# A helical minibinder against a PucR family regulator

Our starting design was an 81-residue minibinder that lay with its first two helices across a mostly helical surface. That surface belonged to our target, a PucR family transcriptional regulator from an unclassified Streptomyces, possibly just one domain of it.

The target sequence: MRLEPERRVFAVAELRVPQLVAMAVRQERARCAEALLSGLHEREDWPVLRETLVAWAECGFQLVGTARRLAVHRNTLLYRLAKIEELSTRDVRDPRTAMALYLACLADAL

The starting binder: DVESVRKVFEKFLEKVEESEDEDSDSDDNDDILAVIEFMYAIVEHMEREEEKRGGEDENEKKKVKEMYEFLEKQLEQFLNN

Modelled complex:
Amino acid sequence: MRLEPERRVFAVAELRVPQLVAMAVRQERARCAEALLSGLHEREDWPVLRETLVAWAECGFQLVGTARRLAVHRNTLLYRLAKIEELSTRDVRDPRTAMALYLACLADAL
Amino acid sequence: DVESVRKVFEKFLEKVEESEDEDSDSDDNDDILAVIEFMYAIVEHMEREEEKRGGEDENEKKKVKEMYEFLEKQLEQFLNN
Repeated sequence: MRLEPERRVFAVAELRVPQLVAMAVRQERARCAEALLSGLHEREDWPVLRETLVAWAECGFQLVGTARRLAVHRNTLLYRLAKIEELSTRDVRDPRTAMALYLACLADAL
Repeated sequence: DVESVRKVFEKFLEKVEESEDEDSDSDDNDDILAVIEFMYAIVEHMEREEEKRGGEDENEKKKVKEMYEFLEKQLEQFLNN
């Protein structure tokens, strides 16, 4: 149960190993995107969480602009971001994490 | 859309360079490379889906090509500097 040999996606973000040719493993990247969203994708409120992640990144990782785009109060946005952080066990305010989740959302829609 | 993804990446680079350069240069470089790898995967998938729809949208093909060129420039600058 401690080992997930088919799902090593959280190692991708932690390894931080630069690879010129990692792009050649296209199917592996798609699996990594699915794993990043695993705890989020199954939720009933997934569409709201996805919209929040996309807006967060597209508005430059800023609370005011993101809340304005989503047409919600700042406190509502903070609640949604906190929920995403709890479910993903990652700090969504970190630009690196937010970017990875945004790209995973794009890959999932495809 | 491809242009939105490029704008997001440019904002990401700006944030990483402004807030993380003073703390750890090596870790920041690894994170940027990982994002570039993800973006290649996303663009490859967008290209494949456009081809499934017939592949006749020249504007979409041009945007995909421009994104590949943008990513190649970012990767080259990153590796050379």

Every structure and every change in binding here came from computation on predicted interfaces, and none was measured.

On binder helix 1, Val8, Phe9 and Phe12 gathered around the target's Met99. On helix 2, Phe38, Met39 and Ile42 covered the target's Leu103, while His45 reached its Leu110. Charges bordered this greasy stripe: the binder's Glu20, Asp28 and Asp31 paired with target Arg96, and its Glu44 with target Arg29.

In each round, a script made edits to the best design so far, which I'll call the template.

## Along the two contact helices

Round 1 made the K15Y/E37D/H45I variant, in which predicted recognition of the target was poorer than in the template. The binder's Lys15 had rested on target Phe61 and Pro95, and His45 on target Leu110, while Glu37 only grazed the surface. The variant had no reliable pose, so the loss could not be traced to any one edit.

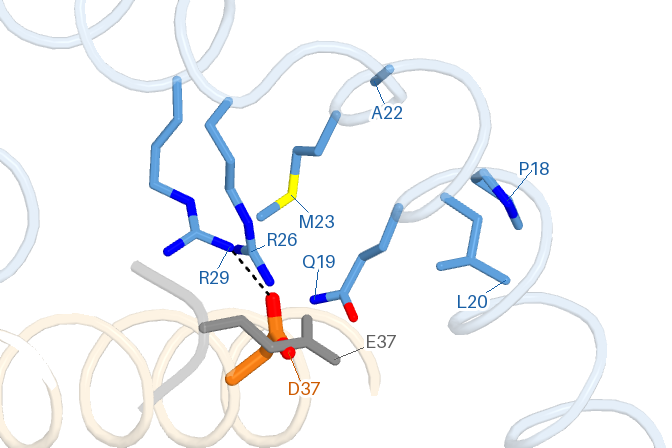
E37D, with the old side chain in gray, the new in orange, and target residues including Pro18, Ala22, Met23 and Arg29 in blue. Here and below, any dashes link polar atoms that lie close in one sampled model; some don't hold up in repeat predictions, and the text doesn't count them.

The bottom line on V8I/E49I, in round 2, was poorer predicted binding. Binder Val8 had nestled among the target's Ala57, Glu58, Met99 and Tyr102, whereas Glu49 had no lasting partner. Isoleucine's extra carbon may have crowded a snug site, but the variant could not be placed with confidence, and the second edit may have mattered too.

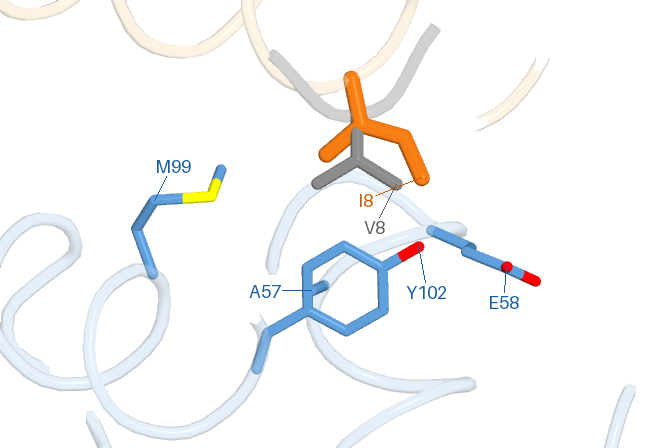
V8I among target Ala57, Glu58, Met99 and Tyr102.

What happened to modelled binding with V8N/E37D/Y40V, in round 3, was that it went down. Of these binder positions, only Val8 had been well engaged. Burying asparagine's polar amide is costly without hydrogen-bond partners, which made it a plausible suspect, although no dependable pose emerged to support that. We kept the starting design.

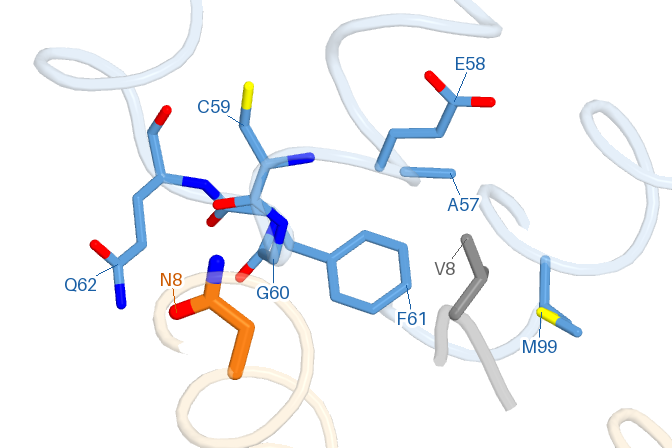
V8N, laid onto the earlier pose, near target Ala57, Glu58, Phe61 and Met99.

In round 4, the computed interaction between the target and the F9H/A41G variant suffered. Binder Phe9 had touched target Met99, and Ala41 had touched target Arg29; where their replacements sat was uncertain. Histidine is a more polar partner for methionine, and glycine tends to loosen a helix, so either edit could have contributed.

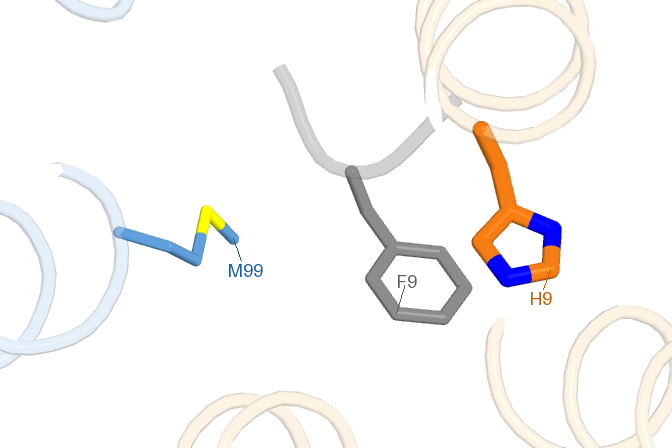
F9H, superimposed on the earlier pose, beside target Met99.

In the model, round 5's K15S/H45F appeared to leave the binder worse at binding the target. No convincing arrangement was found. Serine lacks the long hydrocarbon stem that binder Lys15 could lay against target Phe61 and Pro95, but I can't separate that from replacing His45 next to the target's Leu110.

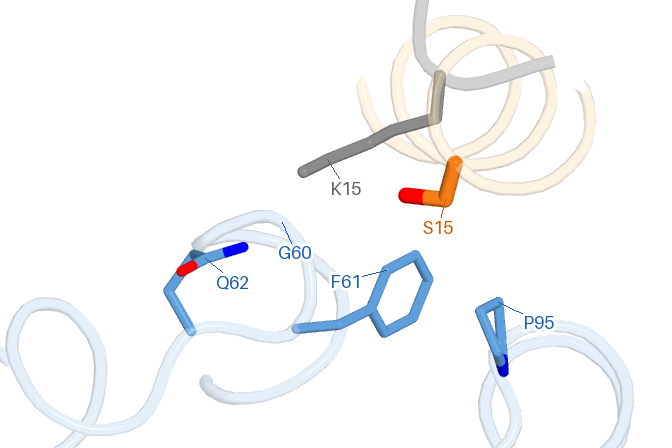
K15S near target Gly60, Phe61, Gln62 and Pro95.

Round 6 gave us S4R, and in this variant predicted recognition of the target was improved over the template. Ser4, early in binder helix 1, had only brushed target Glu58 and Tyr102. The longer, positively charged arginine lay against Glu58 and formed a salt bridge with it. The pose also moved, bringing binder Phe38 onto target Ala104 and binder His45 onto target Arg29. This lone edit earned the credit, though the benefit may have come from both the local pairing and the repositioning. The S4R variant became the template.

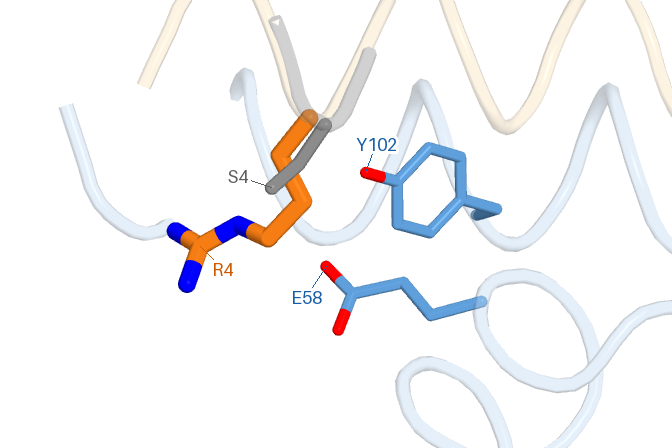
S4R by target Glu58 and Tyr102, with the old binder laid onto the new pose.

## The hydrophobic stripe and its flanks

For D31E/F38W/E44I, in round 7, the verdict was poorer predicted binding. Binder Glu31 preserved the salt bridge to target Arg96. Trp38 kept phenylalanine's target partners, Leu103 and Ala104, and added Ala33 and Leu36, while Ile44 found target Met23 where glutamate had held nothing steadily. However, the binder shifted, and its His45 left target Arg29. The contacts did not clearly explain the result, and they show us that touching more of the target need not help.

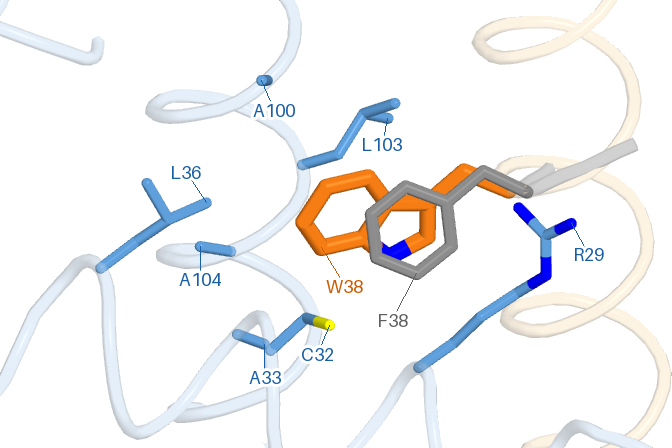
F38W near target Ala33, Leu36, Leu103 and Ala104, with the old binder laid onto the new pose.

With V5G/E44D, in round 8, modelled binding went down sharply. In this template, binder Val5 only skimmed target Tyr102, Leu103 and Leu106, and Glu44 had no regular partner, so the old contacts hardly accounted for the drop. Glycine may have destabilized helix 1, but there was no trustworthy new pose to examine.

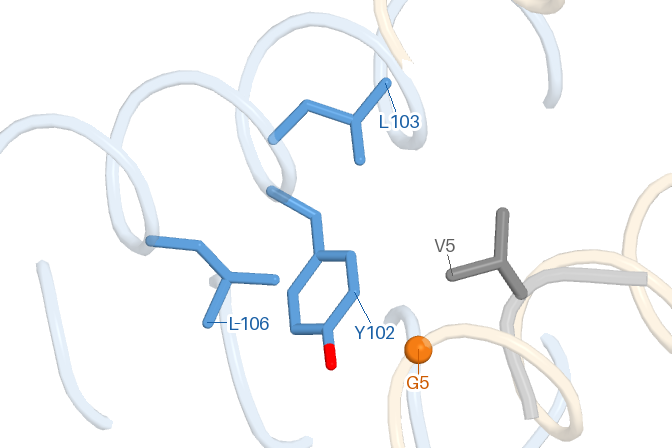
V5G beside target Tyr102, Leu103 and Leu106.

In round 9, the predicted interaction between the target and the F12D/R48P variant suffered badly. Binder Phe12 had lain against the target's Phe61, Pro95, Arg96 and Met99, and aspartate replaced that broad ring with a small charged group. Binder Arg48 had no stable contact, but a proline there could disrupt helix 2. Either might explain why the variant found no clear placement.

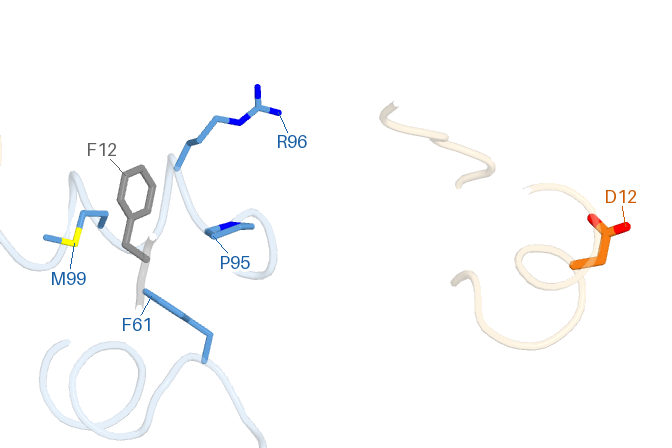
F12D, overlaid on the earlier pose, among target Phe61, Pro95, Arg96 and Met99.

Round 10's V8A/K11G/F38M appeared, in the model, to leave the binder far worse at binding the target. All three positions had been engaged: Val8 beside target Met99, Lys11 in a hydrogen bond to the backbone of target Glu58, and Phe38 against target Leu103 and Ala104. The pose became uncertain, perhaps because both helices gave up packing at once.

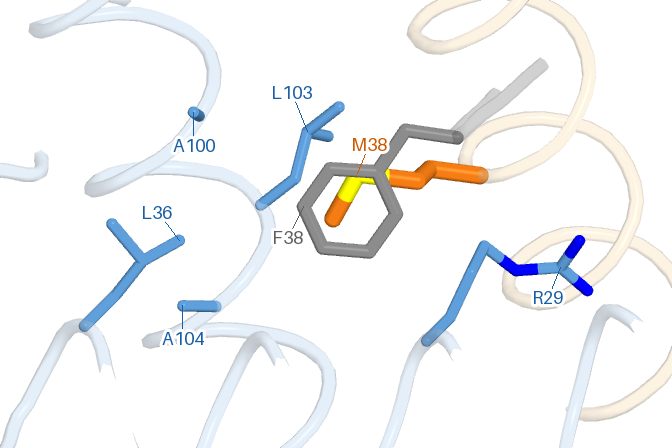
F38M near target Leu36, Ala100, Leu103 and Ala104.

In the H45Y/M46K variant of round 11, computed recognition of the target was poorer than in the template. Binder His45 had leaned on target Arg29 and Leu110, but tyrosine merely brushed Leu110, as did lysine at the previously unengaged position 46. As the pose moved, binder Glu44 gained a salt bridge to target Arg26, and Phe38 lost target Ala104. The new charge pair apparently did not make up for the lost packing.

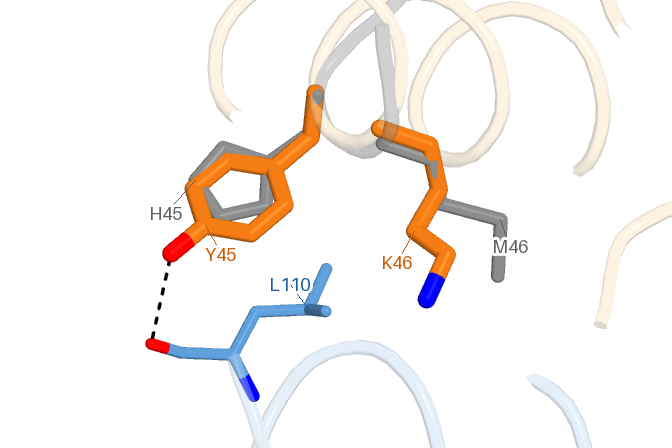
H45Y/M46K beside target Leu110, with the old binder laid onto the new pose.

Round 12 tried F12H alone, and the predicted interaction with the target suffered greatly. No credible pose remained, and this time position 12 was isolated. Histidine is aromatic too, but smaller and more polar, so I infer that the patch around target Phe61, Pro95 and Met99 favored a large nonpolar face. That also fitted the earlier aspartate variant.

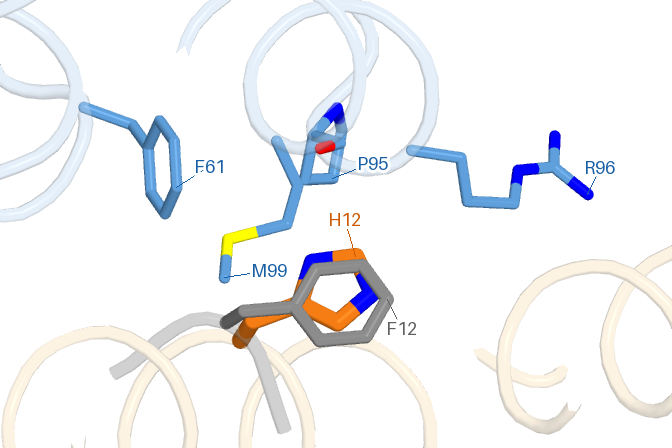
F12H, placed on the earlier pose, with target Phe61, Pro95, Arg96 and Met99.

What happened with I42W, in round 13, was that expected binding went down. Binder Ile42 had bridged target Leu103 and Leu106, whereas tryptophan held only Leu106. In the altered pose, binder Tyr40 met target Ala22, but Phe38 lost target Ala104 and His45 lost target Arg29. The bulky ring probably pushed helix 2 out of its earlier fit. Our template still carried only S4R.

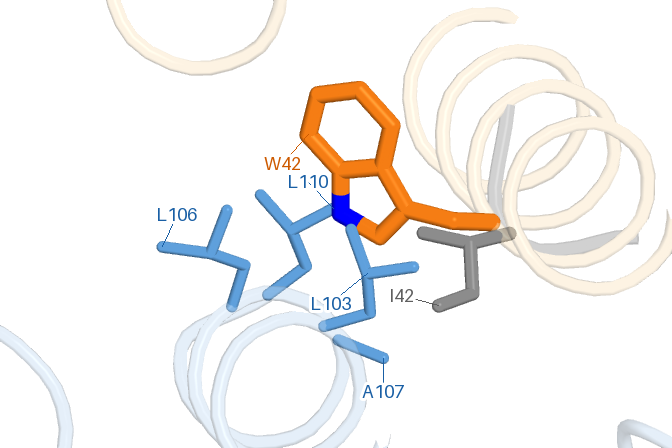
I42W near target Leu103, Leu106, Ala107 and Leu110, with the old binder laid onto the new pose.

## Around the target's Leu110 and Arg96

The bottom line on round 14's E14K/H45L/E49K was improved predicted binding. Where binder His45 had met target Arg29 and Leu110, leucine settled against Ala107 and Leu110, a natural nonpolar match. Binder position 49, previously free, now lightly touched target Ala109 and Leu110, while position 14 still had no steady partner.

The pose adjusted too: binder Val5 closed onto target Leu106, Phe38 reached target Ala33, and Glu37 formed a salt bridge with target Arg29. It is tempting to credit the leucine, but it was never isolated, and variants with isoleucine, phenylalanine or tyrosine there had lost, each alongside other edits. All three edits entered the template.

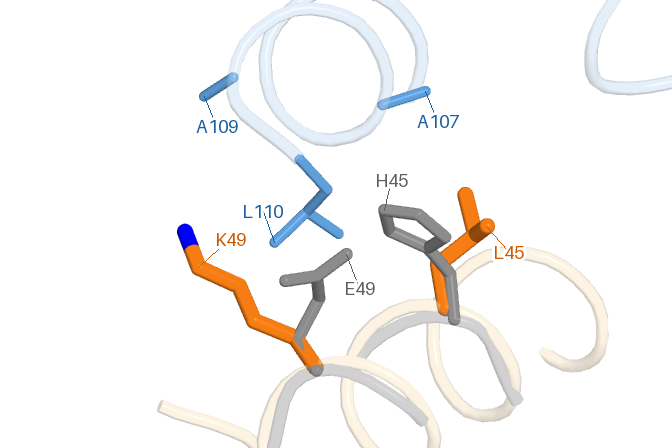
H45L/E49K by target Ala107, Ala109 and Leu110, with the old binder laid onto the new pose.

In round 15, M46F/Y68V appeared to leave the modelled binder much worse at binding the target. By now, binder Met46 rested on target Leu110, and Tyr68, on helix 3, rested on target Gln19. A rigid ring may have fitted less well than flexible methionine, or valine may have removed useful bulk. Without a reliable pose, both explanations stayed open.

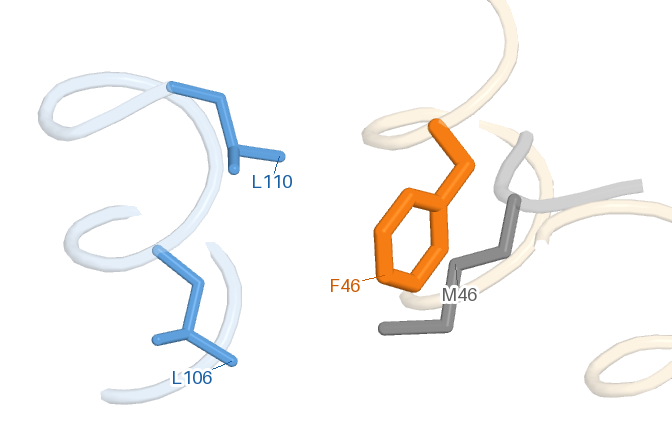
M46F beside target Leu106 and Leu110.

In round 16's F9I variant, predicted recognition of the target was far poorer than in the template. Binder Phe9 had contacted target Met99, and the variant could not be placed securely. Since isoleucine is also hydrophobic, greasiness alone seemed insufficient. Taken with the earlier histidine variant, this suggested a need for phenylalanine's flat, nonpolar ring, whether against Met99 or within the binder's own fold.

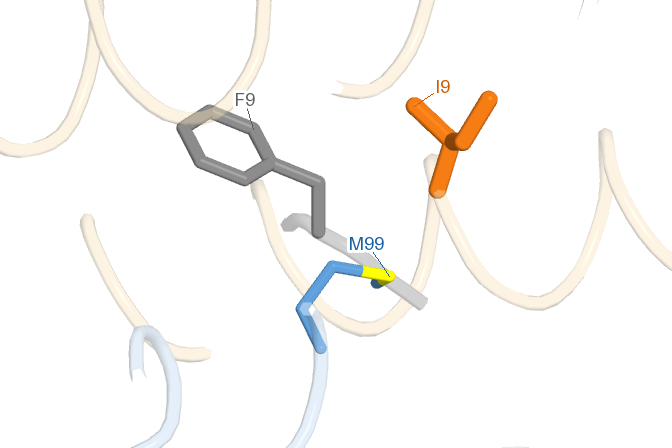
F9I next to target Met99.

For I32T/A41S, in round 17, the upshot was improved computed binding. Binder Ile32 had lacked a steady partner, but threonine, with its hydroxyl, made a hydrogen bond to target Arg96. Binder Ala41 had by then been resting on target Arg26, while serine only grazed target Val25 and Arg29.

Elsewhere, binder Val35 met target Arg96, and Lys49 hydrogen-bonded to the backbone of target Leu110. There were apparent costs as well: binder Asp31 lost its salt bridge to Arg96 and approached the target's like-charged Asp94, Glu37 lost its bridge to target Arg29, and Phe38 left target Ala33. The new hydrogen bonds may have outweighed those losses, though neither edit was tested alone. Both were carried forward.

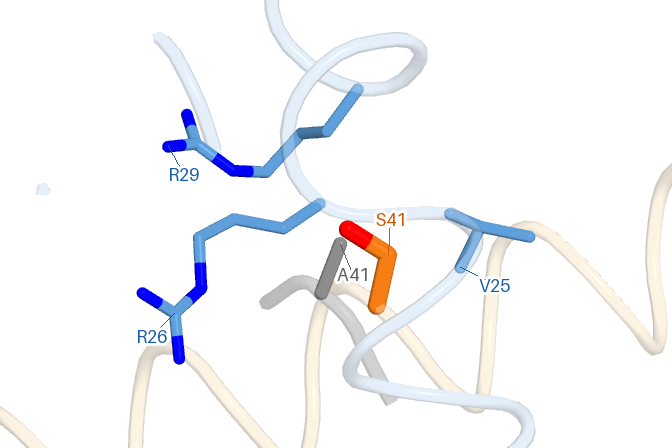
A41S near target Val25, Arg26 and Arg29.

## Helix 1 against the target's Glu58 and Phe61

With V8L, in round 18, predicted binding went down steeply. Binder Val8 had still been sitting among target Ala57, Glu58, Met99 and Tyr102, and leucine yielded no dependable pose. Leucine is longer and branches farther from the backbone. Variants containing isoleucine, asparagine or alanine had also lost, so this single edit strengthened the inference that the site suited valine's particular size and shape.

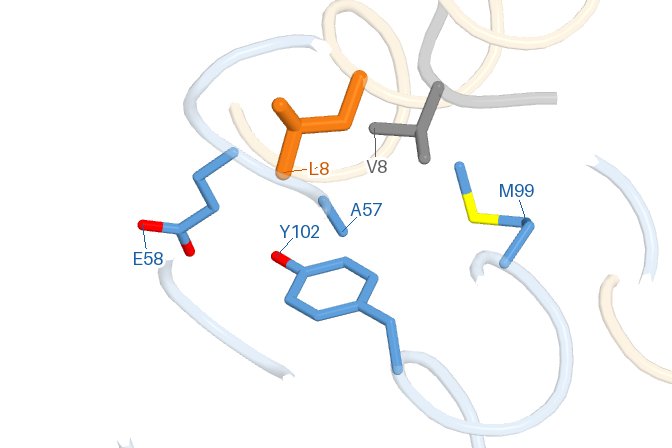
V8L among target Ala57, Glu58, Met99 and Tyr102.

In round 19, the modelled interaction between the target and the R4H/F12R variant suffered heavily. Histidine gave up the reach and most of the charge that binder Arg4 had offered target Glu58. Arginine in place of Phe12 would bring a positive charge to a largely nonpolar patch beside target Arg96. Either could have hurt, and the pose was too uncertain to say more. The template stayed as it was.

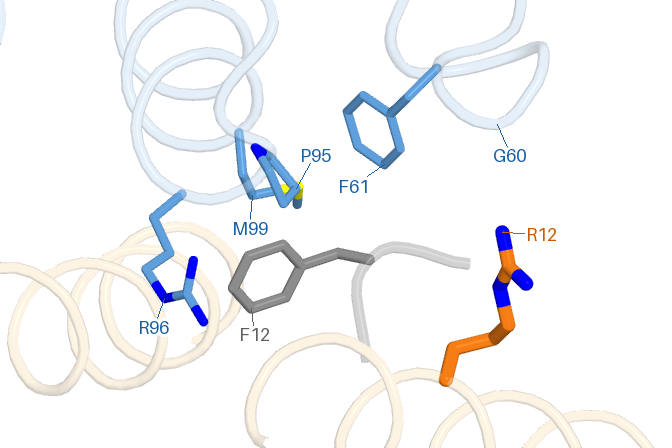
F12R, laid onto the earlier pose, near target Phe61, Pro95, Arg96 and Met99.

## The interface as a whole

The best design overall came from round 17 and carried S4R/E14K/I32T/A41S/H45L/E49K. Its predicted binding was far better than that of the starting design, and its interface was modelled with confidence.

Its sequence: DVERVRKVFEKFLKKVEESEDEDSDSDDNDDTLAVIEFMYSIVELMERKEEKRGGEDENEKKKVKEMYEFLEKQLEQFLNN

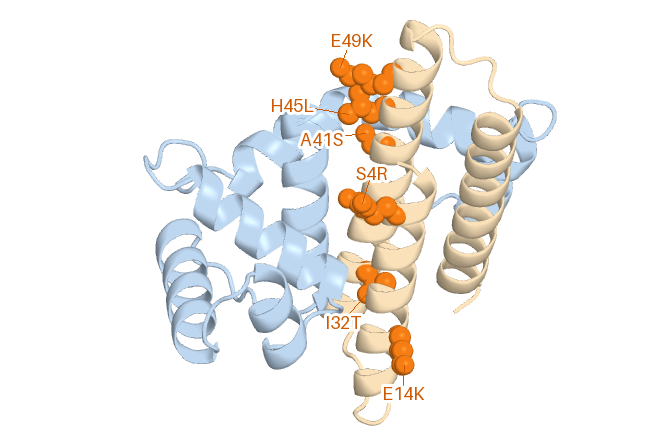
The whole final complex, with the target in pale blue, the binder in pale orange, and side chains that differ from the start as orange spheres.

So what did this target want from a binder? On helix 1, the predictions favored a closely fitted nonpolar cluster around target Met99: a compact valine at position 8 and phenylalanines at 9 and 12. Even modest single edits at these positions brought large predicted losses. Arginine was favored at position 4, beside target Glu58, although the final model retained their packing without the salt bridge.

On helix 2, the predictions favored keeping Phe38 and the medium-sized Ile42 over target Leu103, with Leu45, Met46 and Lys49 around target Leu110, and a small hydrogen-bonding threonine at 32 near target Arg96. Except at position 42, that evidence came from combined edits and was less certain.

The things to avoid, by these predictions, were polar or reshaped side chains in the helix 1 cluster, tryptophan on the packed face of helix 2 and, more tentatively, glycine or proline within either helix. The favored designs kept the hydrophobic center intact and adjusted the contacts around its edges.